# Fitting an antibody to an arginine-rich face of MgtE

Arginine is an awkward partner: its charged tip needs water or polar company, while its flat faces and long stem can rest against nonpolar groups. This largely helical site presents several arginines among glutamines, small hydrophobic residues and a glutamate, so a binder must balance charge with shape. The target is a magnesium transporter MgtE intracellular domain-containing protein from Oscillospiraceae, possibly just one domain of it.

Target sequence: MDENTKRMMEQLKADPAALRQLMQSRDGQALMQALTRPDNGAGLQRAMQSAMHGDMNVMAELVGRVAQSPEGAALMERVSQRLQK

Starting antibody Fv: VH: DVQLQESGPSLVKPSQTLSLTCSVTGDSISSGEWSWIRKFPGNRLEYMGFVLDKDDTYYNPSLKSRISITRDTSKNQYYLDLNSVTTEDTATYYCANELLDYWGQGTLVTVSA VL: DIVLTQSPATLSVTPGNSVSLSCRASQSVGYALHWYQQKSHESPRLLIKYADQLVSGIPSRFSGSGSGTDFTLSINSVETEDFGMYFCQQSLLYPFTFGGGTKLEIK

In silico complex, binder last:
Amino acid sequence: MDENTKRMMEQLKADPAALRQLMQSRDGQALMQALTRPDNGAGLQRAMQSAMHGDMNVMAELVGRVAQSPEGAALMERVSQRLQK
Amino acid sequence: DVQLQESGPSLVKPSQTLSLTCSVTGDSISSGEWSWIRKFPGNRLEYMGFVLDKDDTYYNPSLKSRISITRDTSKNQYYLDLNSVTTEDTATYYCANELLDYWGQGTLVTVSA
Amino acid sequence: DIVLTQSPATLSVTPGNSVSLSCRASQSVGYALHWYQQKSHESPRLLIKYADQLVSGIPSRFSGSGSGTDFTLSINSVETEDFGMYFCQQSLLYPFTFGGGTKLEIK
């Protein structure tokens, strides 16, 4: 998992308004689709559970897997750019 | 419930600027992407671009040198300016929200001498 | 630009029968493919988002499937109000693009 993805997740964890805005956006919804589709949301549920206990490694692995495809990489780049405003 | 409504002239002469207004109710345009789409005769749809704020826009490269999308959050309106029009710009113009699930009724703009 | 090719261009159907409309993308769009209906003198109406998610308020006779480059809109037991144009649209890469449409008409 690269450092930029970890930085992004910490930024969203610390800023609920930015997270809410992202979740309402087109790119946020596309990211949620990519994170949930492989297993009908089971992996995302486990990752969220682990994150609530302070362990971000499961979420970082899940997001990293999405970013390995060209489609996922393009999506992550747009999300990163939107957050740097 | 979100509603969008286009307004502006229905007839524009070649080489002039086409200017349209989208009025939005039921949601604030201060956040999110606010889009313009047009439909040519023959049922071809073209995504034109969006505005997010004054400095943050996206324009379809086919229109980049001619298009400007701006907004006025105090009026909850956003605008399309398309410069140097030709008869090939004759189309029905729609405004729509970020997710493209709410559209205006569309306004036909004819470019004719 | 990603080209979306819809087939057939026109589909004639007797009400009560079922149909499938095809949309093929020139490169993978993942699940970022959406379906619209447009009737005469109306604006486009979103039916299906993200390949297979039925939009709230759309009748359950509409369904979508596919991913990557090959997508299908299905209408089970077509009703008279379903006749009109159907467009697919991709939202993975800018510029977003639309298919050329399928006209659904009464047989």

The effect of each mutation is inferred from modelling, so structures and outcomes alike are computed, not measured.

Antibody residues are marked VH or VL and numbered sequentially along each chain; unmarked residues belong to the target. Each variant is compared with the parent sequence, the best design up to that point, and replaces it only if it does better.

## 1. VL F96R

Q: VL Phe96, in CDR-L3, rests against Arg26. Is F96R beneficial, detrimental or neutral?

A: Detrimental, by prediction. The complex no longer settles into a reliable arrangement, probably because a positive charge replaces an aromatic ring beside another arginine.

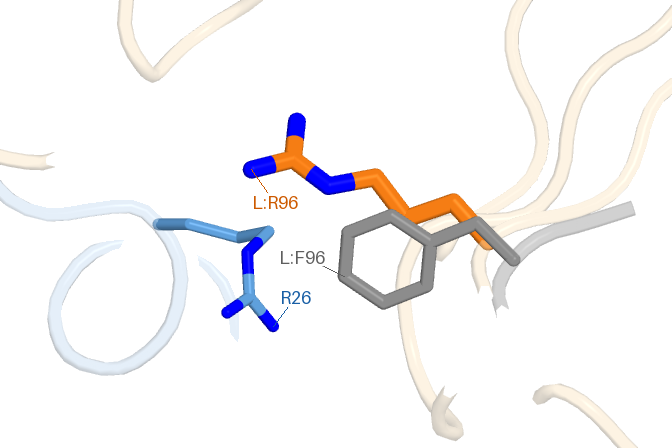
VL F96R beside Arg26, with the old side chain gray, the new one orange and target residues blue. These views use one predicted model apiece and draw its polar contacts as dashes; the discussion ignores those that don't recur across predictions.

## 2. VH L99N

Q: VH Leu99, in CDR-H3, lies against Arg26 and Gln29. Is this binder improved by L99N?

A: It appears not; predicted binding worsens sharply, and the docking becomes uncertain. Polar asparagine is likely a poor substitute for leucine's nonpolar cover over those side chains.

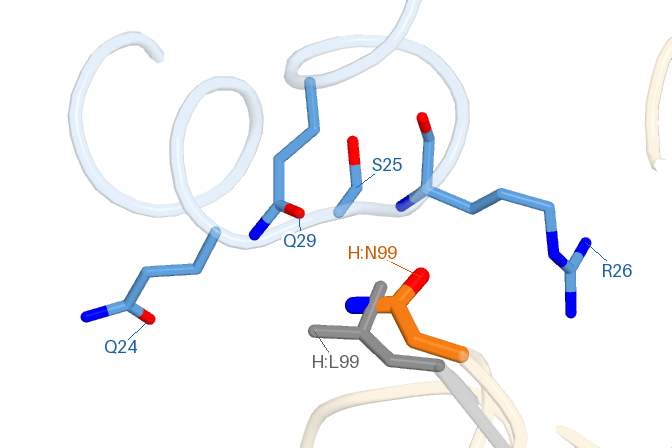
VH L99N laid onto the parent's pose, with Gln24, Ser25, Arg26 and Gln29.

## 3. VL Y50W

Q: VL Tyr50, in CDR-L2, touches Gln29, Ala30 and Gln33, hydrogen bonds to the Arg26 backbone, and bonds to Arg37 through its own backbone. Should I expect Y50W to boost binding?

A: Yes, a boost is predicted. Tryptophan gives up the hydrogen bond to Arg26 but leans on that residue, adds a hydrogen bond to Gln29 and keeps the other contacts. Its broader ring seems to cover this stretch of helix better. Y50W joins the parent sequence.

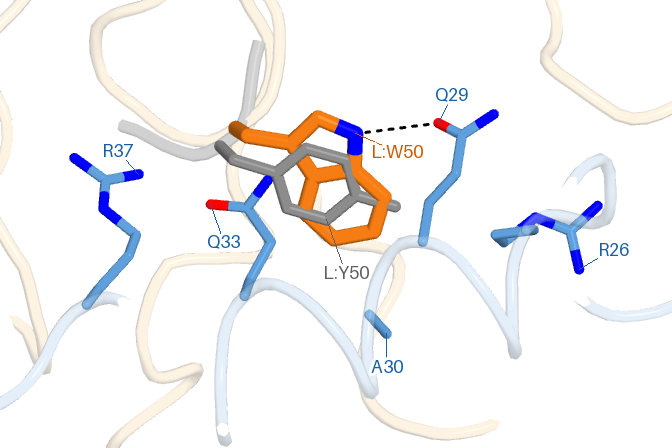
VL Y50W with Arg26, Gln29, Ala30, Gln33 and Arg37.

## 4. VL D52K

Q: VL Asp52, in CDR-L2, forms a salt bridge with Arg37. How would you characterise the outcome of D52K?

A: Severely impaired binding is predicted, with no dependable binding geometry. Reversing the charge presumably turns attraction to Arg37 into repulsion.

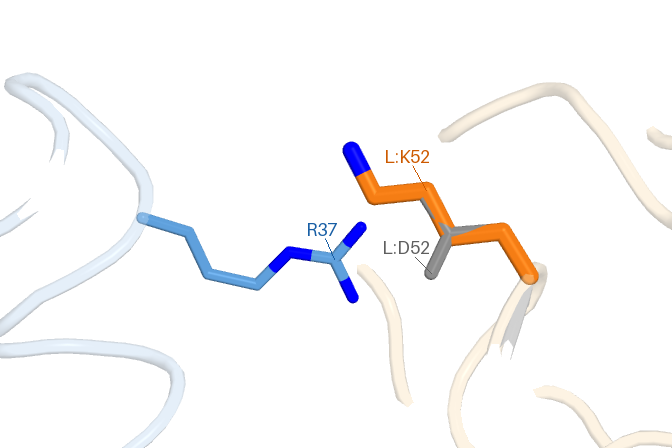
VL D52K laid onto the parent's pose, with Arg37.

## 5. VH E98W

Q: VH Glu98, in CDR-H3, touches Ser25 and Arg26, hydrogen bonds to the Arg26 backbone and pairs with Arg82. Which label fits E98W: beneficial, detrimental or neutral?

A: Strongly detrimental in the model. Tryptophan still touches Ser25 and Arg26, but the hydrogen bond and salt bridge vanish. Nearby, VL Ser91 gains contact with Arg26, while VH Leu99 loses it and VL Trp50 loses its bond to Gln29. Bulk apparently cannot replace the carboxylate's polar links.

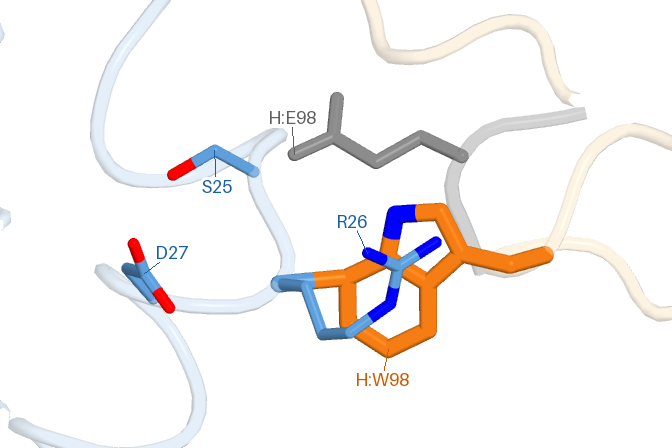
VH E98W with Ser25, Arg26 and Asp27, the old binder laid onto the new pose.

## 6. VL Y31Q

Q: VL Tyr31, in CDR-L1, sits against Arg37. Does Y31Q improve this binder?

A: It appears not; computed binding falls steeply, and the antibody's placement becomes doubtful. An aromatic ring can offer arginine a flat, electron-rich face, which glutamine may be unable to imitate.

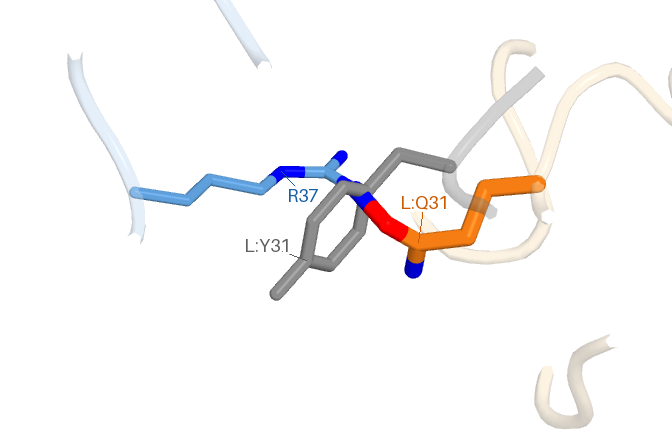
VL Y31Q beside Arg37.

## 7. VH L99G

Q: In the current parent sequence, VH Leu99 contacts Arg26. Should I expect a boost from L99G?

A: No, expect a large decline. The model cannot place this variant with confidence. Glycine removes the side chain altogether, and together with the asparagine result this suggests a need for nonpolar bulk here.

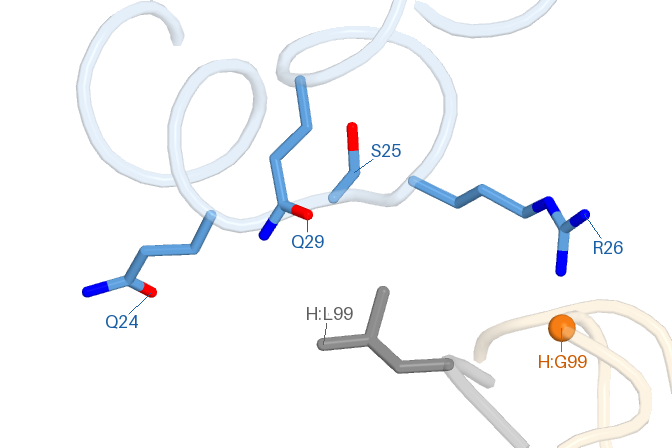
VH L99G with Gln24, Ser25, Arg26 and Gln29.

## 8. VL L93D

Q: VL Leu93, in CDR-L3, only grazes Ala74 and Arg78. What is the binding outcome of L93D?

A: Impaired binding, as modelled. Aspartate does form a salt bridge with Arg78, so the contacts alone do not explain the decline. The cost of drawing a charge out of water may outweigh the new pairing.

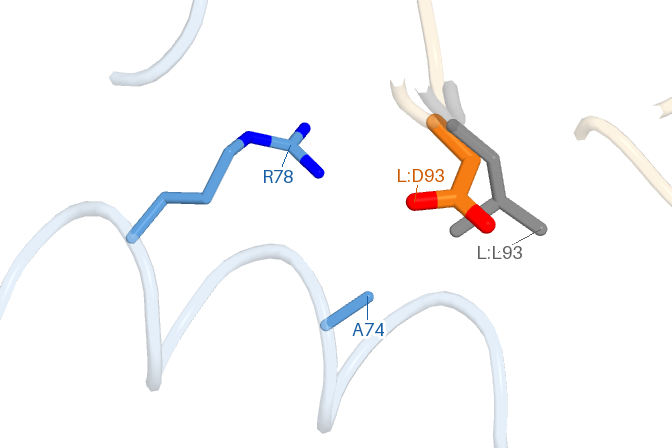
VL L93D with Ala74 and Arg78.

## 9. VH K54Q

Q: VH Lys54, in CDR-H2, just brushes Lys85. Would you call K54Q beneficial, detrimental or neutral?

A: Neutral, by prediction. Glutamine makes no lasting contact with the target, and the position seems too peripheral for the lost charge to matter. The parent sequence keeps lysine.

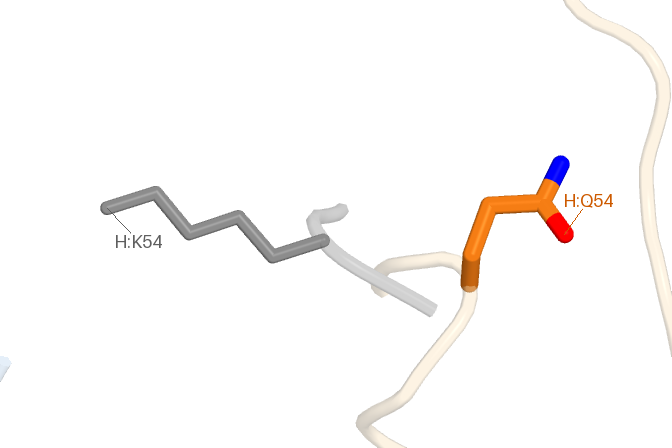
VH K54Q, the old binder laid onto the new pose, with no target residue near enough to draw.

## 10. VH E98D

Q: VH Glu98 meets Ser25, the Arg26 backbone and Arg82. Is the binder improved by E98D?

A: It appears not; predicted binding is much worse, and no trustworthy complex emerges. Aspartate keeps the charge but is one carbon shorter. With the tryptophan result, this suggests that both the carboxylate and its reach matter.

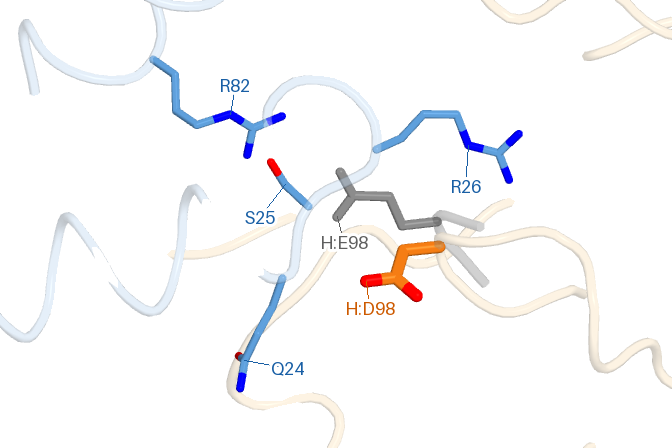
VH E98D with Gln24, Ser25, Arg26 and Arg82.

## 11. VL L92Q

Q: VL Leu92, in CDR-L3, rests on Glu71 and hydrogen bonds to Arg78 through its own backbone. Should I expect L92Q to boost binding?

A: No, expect essentially no change. Glutamine keeps both contacts and adds a hydrogen bond to the Glu71 backbone, which may merely repay the bonds it gives up with water. Leucine stays.

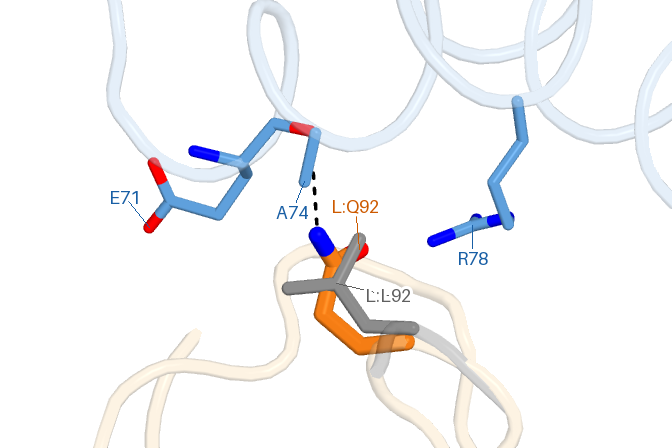
VL L92Q with Glu71, Ala74 and Arg78.

## 12. VL Y31E

Q: VL Tyr31 lies against Arg37. How would you characterise the outcome of Y31E?

A: Impaired binding is predicted. Glutamate touches Arg37 without forming a salt bridge, and elsewhere VH Lys54 comes to rest on Lys85. The negative charge may explain why this costs less than glutamine, but it does not seem to make up for the ring.

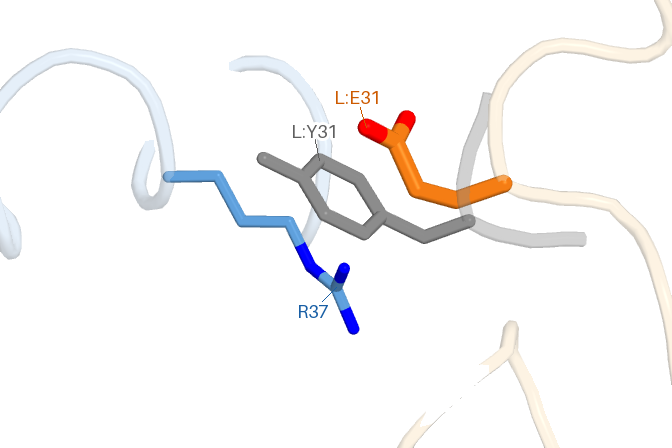
VL Y31E beside Arg37.

## 13. VL Y31V

Q: At the same Arg37 contact, is replacing VL Tyr31 through Y31V beneficial, detrimental or neutral?

A: Detrimental in the model, although valine touches both Gln33 and Arg37. Neutral polar, acidic and small nonpolar replacements all trail tyrosine, which points to its broad aromatic side chain as the useful feature.

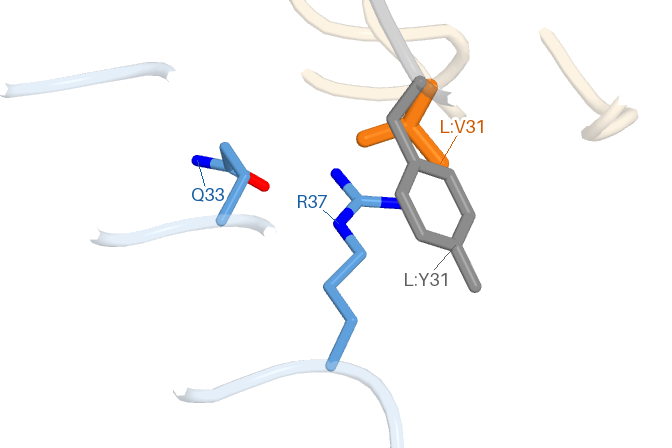
VL Y31V with Gln33 and Arg37.

## 14. VL G30L

Q: VL Gly30, in CDR-L1, makes only glancing contact with Glu71. Is this binder improved by G30L?

A: It appears so, and the predicted gain is large. Leucine settles against Glu71, and three more contacts form: VL Ser28 with Glu71, VL Ser91 with Arg26 and VL Leu92 with Leu75. The new side chain probably fills a gap and helps seat the light chain. G30L joins Y50W in the parent sequence.

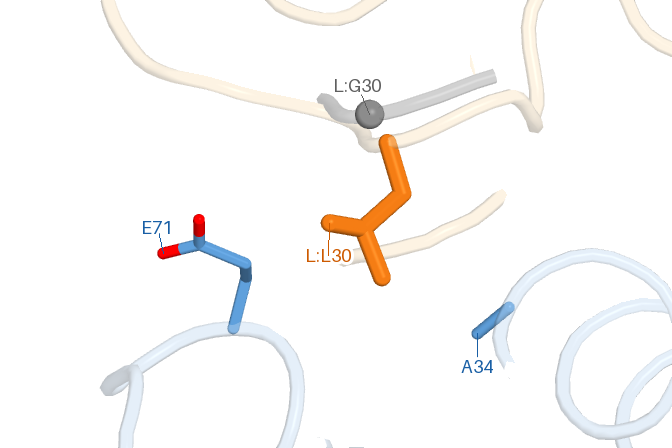
VL G30L with Ala34 and Glu71.

## 15. VL S91R

Q: VL Ser91, in CDR-L3, now touches Arg26. Should I expect a boost from S91R?

A: No, expect a steep decline. The modelled complex loses any well-defined arrangement. A long, positive side chain would likely crowd and repel Arg26, much as at VL position 96.

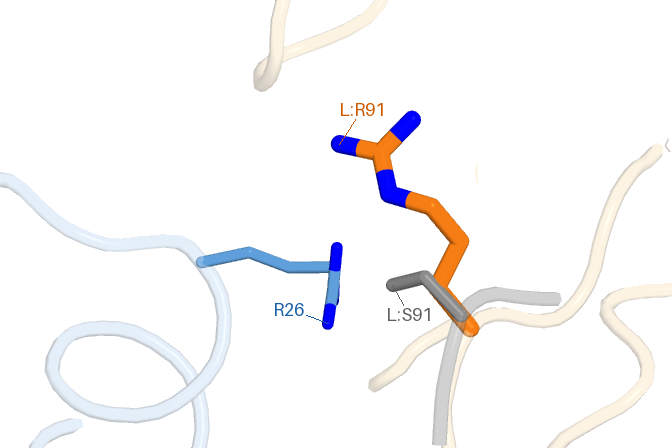
VL S91R laid onto the parent's pose, with Arg26.

## 16. VL S91P

Q: Starting again from VL Ser91 against Arg26, what is the binding outcome of S91P?

A: Improved binding is predicted. Proline keeps the Arg26 contact, while VL Tyr94 loses a hydrogen bond to that residue, so the contacts do not account for the gain. Compact and uncharged, proline may fit where arginine cannot and stiffen the loop. S91P is carried forward.

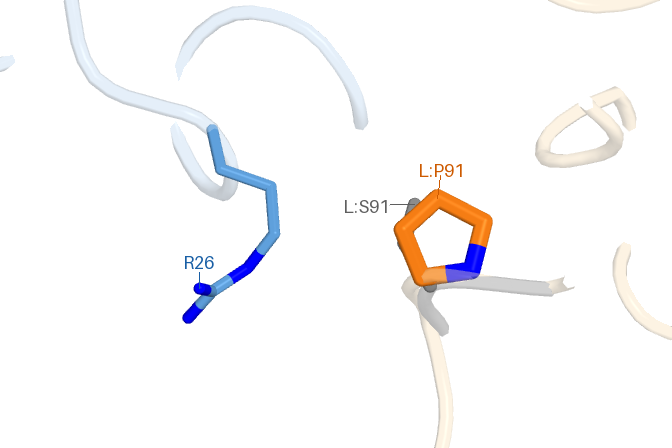
VL S91P beside Arg26.

## What this target wants from a binder

The best design combines VL G30L+Y50W+S91P with an unchanged VH. It is predicted to bind far better than the starting antibody, and its interface is modelled with confidence.

Final sequence: VH: DVQLQESGPSLVKPSQTLSLTCSVTGDSISSGEWSWIRKFPGNRLEYMGFVLDKDDTYYNPSLKSRISITRDTSKNQYYLDLNSVTTEDTATYYCANELLDYWGQGTLVTVSA VL: DIVLTQSPATLSVTPGNSVSLSCRASQSVLYALHWYQQKSHESPRLLIKWADQLVSGIPSRFSGSGSGTDFTLSINSVETEDFGMYFCQQPLLYPFTFGGGTKLEIK

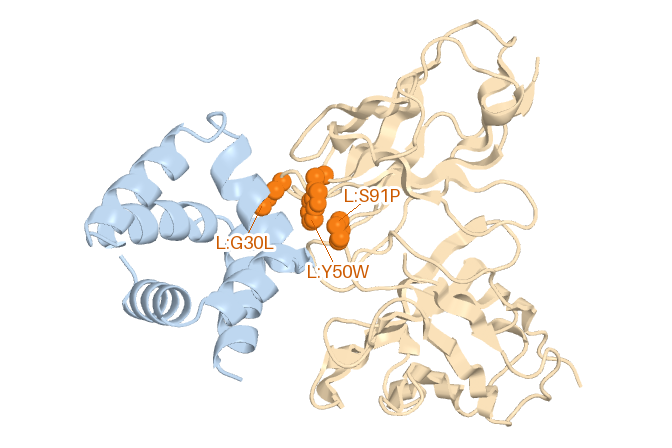
The final complex, target pale blue and binder pale orange, with side chains that differ from the start as orange spheres.

Around Arg26, the predictions favor a full-length glutamate at VH 98, leucine's nonpolar bulk at VH 99, an aromatic ring at VL 96 and compact proline at VL 91. VH Glu33, never varied, supplies salt bridges to Arg26 and Arg82.

At Arg37, they favor an acid at VL 52 and tyrosine at VL 31. They also reward larger hydrophobic side chains in two places: tryptophan at VL 50, across Gln29, Ala30 and Gln33, and leucine at VL 30, against Glu71. VH 54 and VL 92 each tolerate glutamine.

The predictions argue against positive charges beside Arg26 or Arg37, against shortening or replacing VH Glu98, and against stripping nonpolar or aromatic cover from these arginines. Nor does an extra polar contact guarantee a gain: the salt bridge from VL Asp93 comes with weaker predicted binding, and the hydrogen bond from VL Gln92 with little change.